# Designing a minibinder for a bacterial histidine phosphatase

How does a small protein grip a pocket lined with arginines and histidines? Entering it strips water from polar groups, which then need new partners, while a tryptophan and a proline nearby present a much greasier surface. That is the problem posed by our target, a bacterial histidine phosphatase family protein.

Target sequence: MKTLLLMRHAKSSWTDPSLSDFERPLNERGRRAAPFMGGVLKREGLIPDHIICSPANRTKETAELVQAAVELDLEIGNDARIYEATAGELIDVVSEMPETSSRALLIGHNPSSEQFLQIMTGAIEAMPTAALAVIDLEIGSWAEIAPGKGKLRRLFRPKEEMQ

Starting binder, 93 residues: NLEKKLELMKEEFEEFYEENKDNLDKKQLKNFFKFLFYEYTGGKIHLSDDSFDDLFEMLVELAGDEFDAVLIFEAFLEQFSKFYEANLGDEDQ

Backbone model:
Amino acid sequence: MKTLLLMRHAKSSWTDPSLSDFERPLNERGRRAAPFMGGVLKREGLIPDHIICSPANRTKETAELVQAAVELDLEIGNDARIYEATAGELIDVVSEMPETSSRALLIGHNPSSEQFLQIMTGAIEAMPTAALAVIDLEIGSWAEIAPGKGKLRRLFRPKEEMQ
Amino acid sequence: NLEKKLELMKEEFEEFYEENKDNLDKKQLKNFFKFLFYEYTGGKIHLSDDSFDDLFEMLVELAGDEFDAVLIFEAFLEQFSKFYEANLGDEDQ
């Protein structure tokens, strides 16, 4: 069985409107939420063994802050397909995860994160910035991922967790 | 120029608001703002759908405790003006 940790990047900044969409960084709230959600991973015993994000700055910053909070030193990969992905492109990315991984963290974007969740588990749930979905995949290898093969174990939202 | 664009967006919002106010939700308002953004920048500034969702979350918070489409639209115009001046102001003279 494989577990996918699907996270949407933390809240980004709008203070510099001249930055491209790709370059926009996290805001102060996002810089607090990302490490907090890393703490949720640690608290729940959901430490990833593989981390991948889009090349957008906001997902890379989120990944770095989460990794620091869980005290890991994994090489954070990135894949351009995650930026503005369809749900099918996210499925393709997940199908290519290293087979040595049993619990991978993917930090991506909406709407593809919400669409992927629905396609894989049937759940219709909002994923605000920094939301974390724990998806148990009923597969023996990542290449076996297919629609309907996931069960949503938990969905953590930062506003609910950071009360 | 920016002032003319703001006037036109206000007119479009008034029509949109009158047509939808009895059933208006956040998704409709967000989609309308996305339409305005691309229409009035001529598609010259790219924001992903993910970024619009993130921006809209911020605009709702700036407008206060309740869903008030008029206040959220005013916040949108302020943010639009900043985007326009930073990215298009010199070129549109």
């Amino acid at each position: 069985m494989k577990t996918l940790l699907l996270m949407r990047h933390a809240k980004s900044s709008w203070t510099d409107p001249s930055l491209s969409d790709f370059e926009r960084p996290l805001n102060e709230r996002g810089r607090r939420a990302a490490p907090f959600m890393g703490g949720v991973l640690k608290r729940e015993g959901l430490i990833p063994d593989h981390i991948i994000c889009s090349p957008a700055n906001r997902t890379k910053e989120t990944a770095e802050l989460v990794q620091a909070a869980v005290e890991l030193d994994l090489e954070i990969g990135n894949d351009a397909r995650i930026y503005e992905a369809t749900a099918g492109e996210l499925i393709d990315v997940v199908s290519e995860m290293p087979e040595t991984s049993s619990r991978a963290l993917l930090i991506g974007h909406n709407p593809s994160s919400e669409q992927f969740l629905q396609i894989m588990t049937g759940a219709i749930e909002a994923m605000p910035t920094a939301a974390l979905a724990v998806i148990d995949l009923e597969i023996g290898s990542w290449a076996e991922i297919a629609p309907g093969k996931g069960k949503l174990r938990r969905l953590f939202r930062p506003k609910e967790e950071m009360q | 120029n920016l002032e003319k664009k703001l006037e036109l967006m206000k007119e479009e919002f008034e029509e949109f608001y009158e047509e939808n106010k009895d059933n208006l939700d956040k998704k409709q308002l967000k989609n309308f703002f996305k339409f305005l953004f691309y229409e009035y920048t001529g598609g010259k500034i790219h924001l992903s759908d993910d970024s619009f969702d993130d921006l809209f979350e911020m605009l709702v918070e700036l407008a206060g405790d309740e869903f008030d489409a008029v206040l959220i639209f005013e916040a949108f115009l302020e943010q639009f003006s900043k985007f326009y001046e930073a990215n298009l102001g010199d070129e549109d003279q």

Every structure and outcome here is a computed prediction, untested by experiment. Each candidate is compared with the baseline, the best design so far. Substitutions are always in the binder, and target residues are marked as such.

## The pocket and its rim

Q: Binder D50, in helix 3, forms salt bridges with target R8 and R58 and hydrogen bonds with target H9, H109 and N110. F83, in helix 4, rests on target W14 and P17. Weaker or stronger in the prediction: the binder with D50→F + F83→M?

A: Weaker, with no reliable placement on the target. Phenylalanine cannot replace the carboxylate's polar bonds, a likely cause, though the two substitutions are not separated.

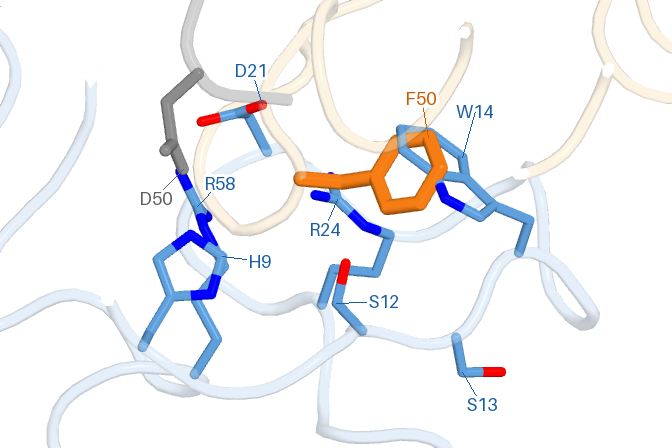
D50→F overlaid on the baseline near target H9, D21, R24 and R58, with the old side chain gray, the new one orange and target residues blue. Each close-up shows one of several predicted models, with close polar atoms joined by dashes; only those that persist from model to model count as bonds in the text.

Q: L55, in helix 3, lies against target W14, and A86, in helix 4, against target P17 and S18. Where does the prediction put L55→Y + A86→I: stronger binder, weaker binder, or no change?

A: Much weaker binder, again without a trustworthy arrangement. Both side chains grow, so crowding is plausible at either site.

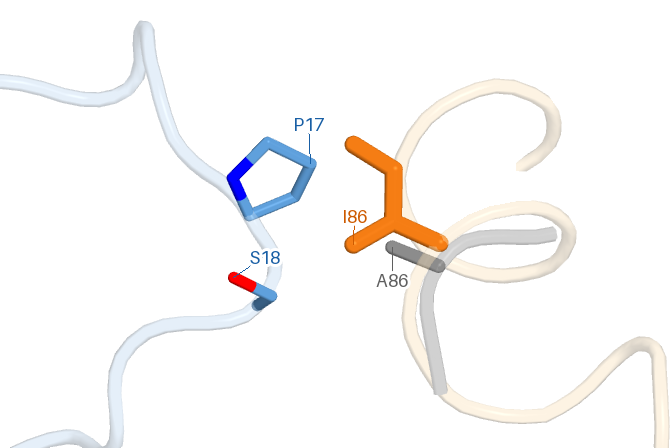
A86→I overlaid on the baseline beside target P17 and S18.

Q: S51, in helix 3, hydrogen-bonds to target D21, R24 and R58 and, like L55, touches target W14. Is S51→A + L55→T expected to keep, gain or lose binding?

A: Likely to lose binding. The binder sits differently, and neither new residue holds a contact. Losing the serine hydroxyl and some hydrophobic surface may both matter.

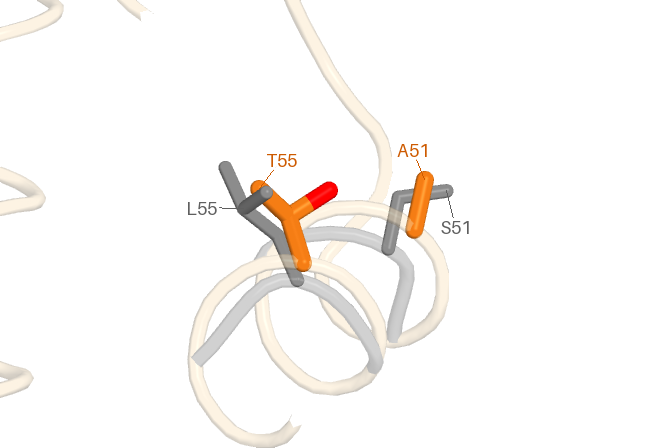
S51→A + L55→T in overlay, with no target residues drawn.

Q: H46, in the loop before helix 3, hydrogen-bonds to target E84, while D50 fills the pocket. Which tag does the prediction give H46→W + D50→R: better, worse or tie?

A: Worse. The binder relocates, with no lasting contact from either position. Arginine would face the target's own arginines, so repulsion is a reasonable suspect.

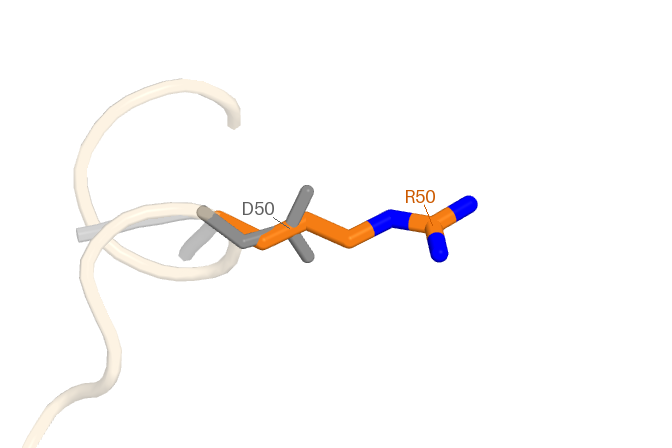
D50→R in overlay, with no target residues drawn.

## Around the target's W14

Q: F37, in helix 2, has no regular target contact, and M58, in helix 3, leans on target W14. Is F37→Y + M58→V predicted to bind more strongly or more weakly than the baseline?

A: More strongly, and it becomes the baseline. Y37 stays off the interface, while V58 touches target K11 as well as W14. Binder D54 gains packing against target H9 and S12, and E61 against target R29. Compact valine may let the helix settle closer, although Y37 could contribute.

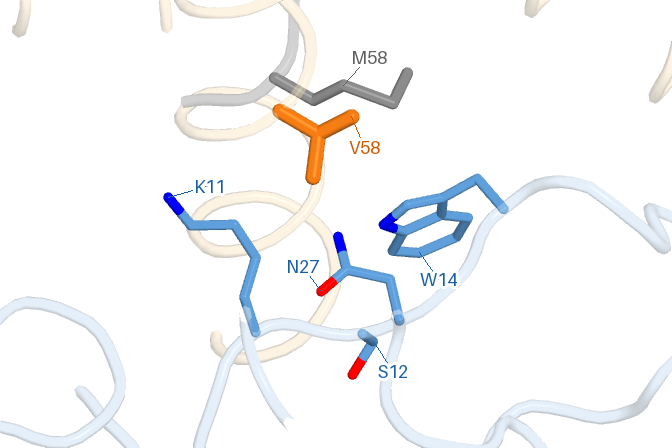
M58→V among target K11, S12, W14 and N27.

Q: K34, in helix 2, makes no sustained target contact, and F83 starts out against target W14 and P17. Would K34→A + F83→I be expected to help or hurt?

A: Help, so both are carried forward. A34 remains clear of the target, and I83 only grazes target P17. The contacts do not explain the gain.

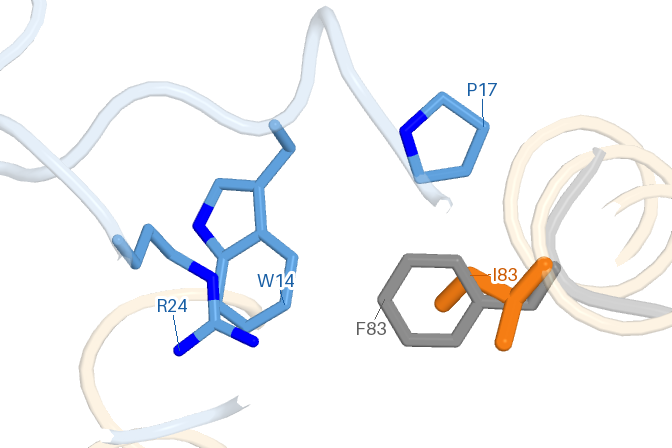
F83→I near target W14, P17 and R24.

## Helix 3 and its neighbours

Q: D50 pairs with the pocket's arginines, and E61, further along helix 3, forms salt bridges with target K11 and R29. Weaker or stronger, as modelled: the binder with D50→Q + E61→N?

A: Far weaker. The binding arrangement changes, and neither amide finds a stable partner. Amides can hydrogen-bond but carry no charge, which suggests that polarity alone falls short at one or both sites.

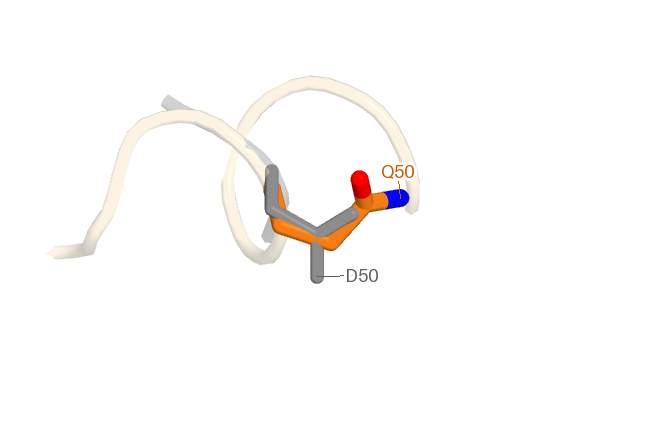
D50→Q in overlay, with no target residues drawn.

Q: Loop residue L47 touches target W14. D54, in helix 3, hydrogen-bonds to the side chain and backbone of target S12 and nestles against target H9 and T129. Which predicted bin takes L47→E + D54→S: stronger binder, weaker binder, or no change?

A: Much weaker binder. It docks differently, with both positions disengaged. Glutamate probably suits the tryptophan's face poorly, and serine may be too short to replace aspartate's bonds.

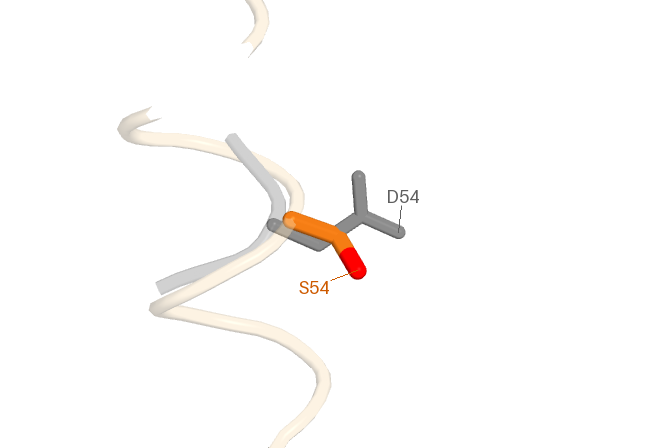
D54→S in overlay, with no target residues drawn.

Q: H46 now only brushes target D21, Y83 and E84. D54 holds target S12, and N87, in helix 4, hydrogen-bonds to the backbone of target P17. Should we expect H46→G + D54→Q + N87→S to keep, gain or lose binding?

A: Likely to lose a great deal. The binder shifts, and none of the three keeps a contact. Longer, neutral glutamine may miss aspartate's geometry, but glycine could also loosen the loop.

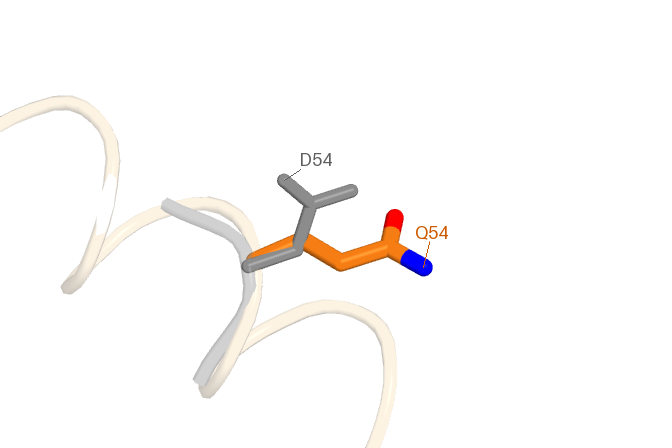
D54→Q in overlay, with no target residues drawn.

Q: A63, in helix 3, has no persistent target contact, while Q79, in helix 4, hydrogen-bonds to the backbone of target W14. Is the predicted tag for A63→V + Q79→K better, worse or tie?

A: Far worse, with no dependable placement. Lysine may not reproduce the amide's backbone bond, and valine, less comfortable than alanine in a helix, may disturb the binder itself.

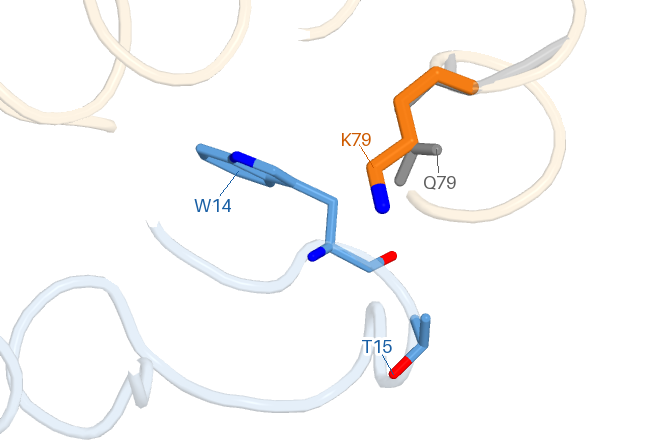
Q79→K overlaid on the baseline beside target W14 and T15.

Q: S51 bonds to target D21, R24 and R58, and both it and L55 meet target W14. Is S51→M + L55→I a stronger or weaker predicted binder than the baseline?

A: Much weaker. The binder takes up another position, and both residues lose touch. Methionine brings greasy bulk to a tight polar spot, and isoleucine's different branching may also fit poorly.

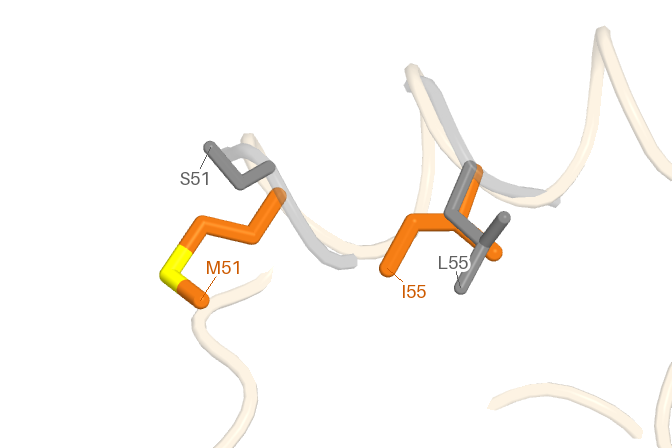
S51→M + L55→I in overlay, with no target residues drawn.

Q: D50 and S51 share target R58 as a partner, and N87 reaches the backbone of target P17. In the model, would D50→K + S51→Y + N87→T help or hurt?

A: Hurt, badly. The binder is displaced, and all three positions lack steady partners. Reversing a charge and adding a large ring next door probably both conflict with the pocket.

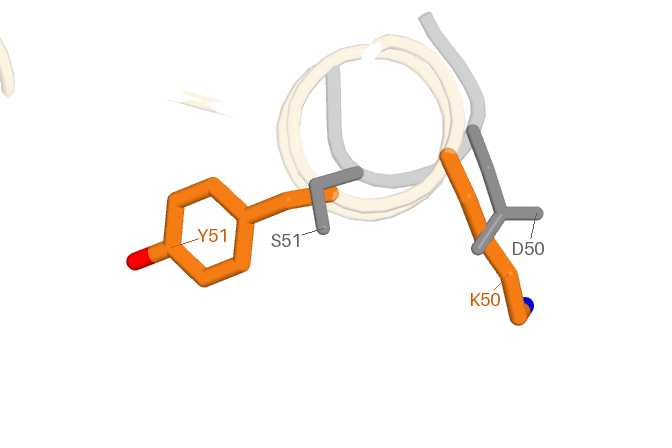
D50→K + S51→Y in overlay, with no target residues drawn.

Q: Loop residue S48 hydrogen-bonds to target D21 and R58, as S51 does, and touches target E84. N87 bonds to target P17. Weaker or stronger by prediction: the binder with S48→Y + S51→A + N87→T?

A: Far weaker. In the altered arrangement, Y48 just skims target E84, and A51 and T87 hold nothing. Replacing both serines probably dismantles their shared hydrogen-bond network.

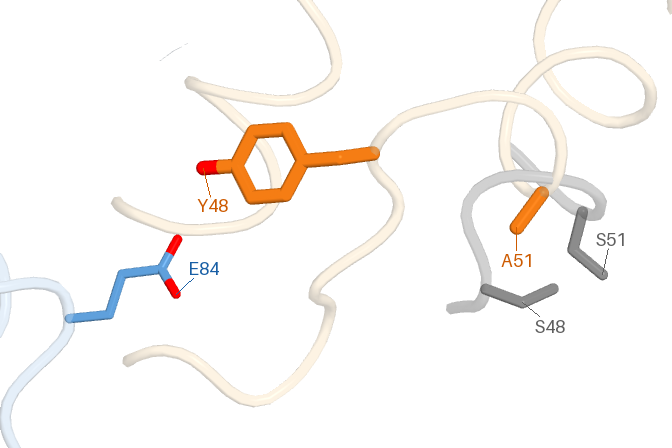
S48→Y + S51→A in overlay, with target E84.

## The acidic face of the binder

Q: D54 grips target S12, E61 pairs with target K11 and R29, and I83 lightly touches target P17. Is D54→A + E61→S + I83→R expected to be a stronger binder, a weaker binder, or no change?

A: A much weaker binder. It lands differently, with no firm contact from any of the three. Removing two acids and adding a base likely works against this positively charged site.

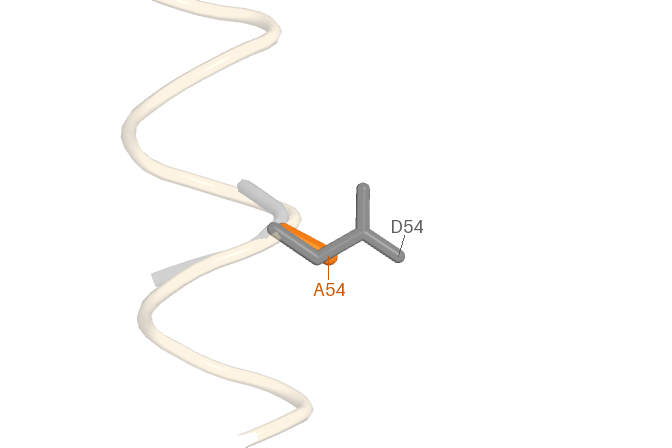
D54→A in overlay, with no target residues drawn.

Q: E39, in helix 2, and F56, in helix 3, have no consistent target contacts, while E61 bridges target K11 and R29. Is E39→K + F56→Y + E61→D expected to keep, gain or lose binding?

A: Likely to gain binding, and all three join the baseline. D61 keeps both salt bridges, so the shorter acid appears sufficient. K39 and Y56 stay off the interface, and binder D65 loses a salt bridge to target K159. These contacts leave the improvement unexplained.

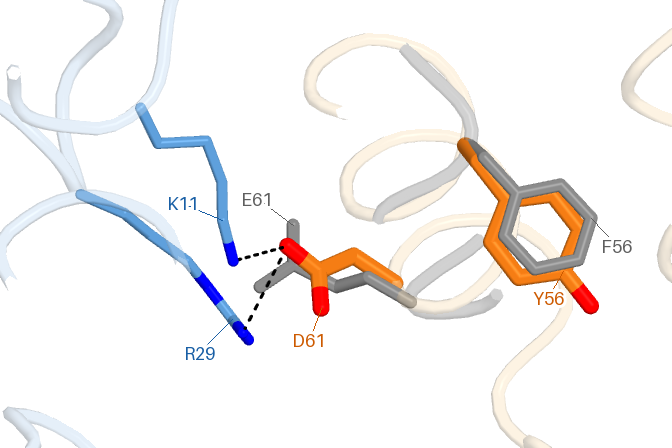
E61→D and F56→Y, shown with target K11 and R29.

Q: S51 has its three polar partners, D53 in helix 3 forms a salt bridge with target R8, and N87 bonds to the backbone of target P17. How does the prediction tag S51→A + D53→A + N87→Q: better, worse or tie?

A: Worse, though the binder stays in place. Q87 preserves the backbone bond, but A51 retains only its packing on target W14, and A53 hardly reaches target R8. Binder S48 loses two hydrogen bonds and E57 its packing on target K11. A new salt bridge from D54 to target R24 apparently cannot make up for these losses.

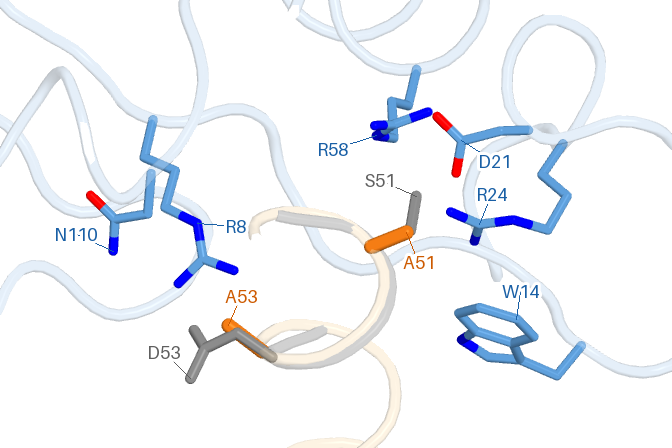
S51→A + D53→A among target R8, W14, D21, R24, R58 and N110.

## The whole interface

The best design carries K34→A + F37→Y + E39→K + F56→Y + M58→V + E61→D + F83→I. It has a confidently modelled interface and is predicted to bind far better than the start.

Final binder: NLEKKLELMKEEFEEFYEENKDNLDKKQLKNFFAFLYYKYTGGKIHLSDDSFDDLYEVLVDLAGDEFDAVLIFEAFLEQFSKIYEANLGDEDQ

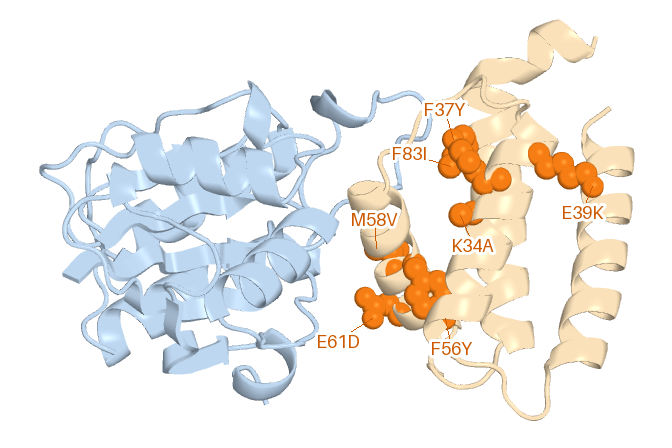
The final complex, with the target pale blue, the binder pale orange and the side chains that differ from the start as orange spheres.

What does this target want? Substitutions always came in groups, so each position's role is an inference. The predictions favor an acidic helix 3: D50 in the pocket with target R8, R58, H9 and H109, D54 at target S12, D53 and E57 at target R8, and an acid at 61 for target K11 and R29. They favor small hydroxyl side chains at binder 48 and 51, bonding to target D21 and R58.

Around target W14, they favor hydrophobic L47, L55 and a compact V58, with no need for an aromatic ring at binder 83. On helix 4, they favor a small A86 and amides at 79 and 87 that reach the target's backbone. They disfavor neutralizing or reversing the key acids, adding bulk in place of the serines, and putting charge against the tryptophan.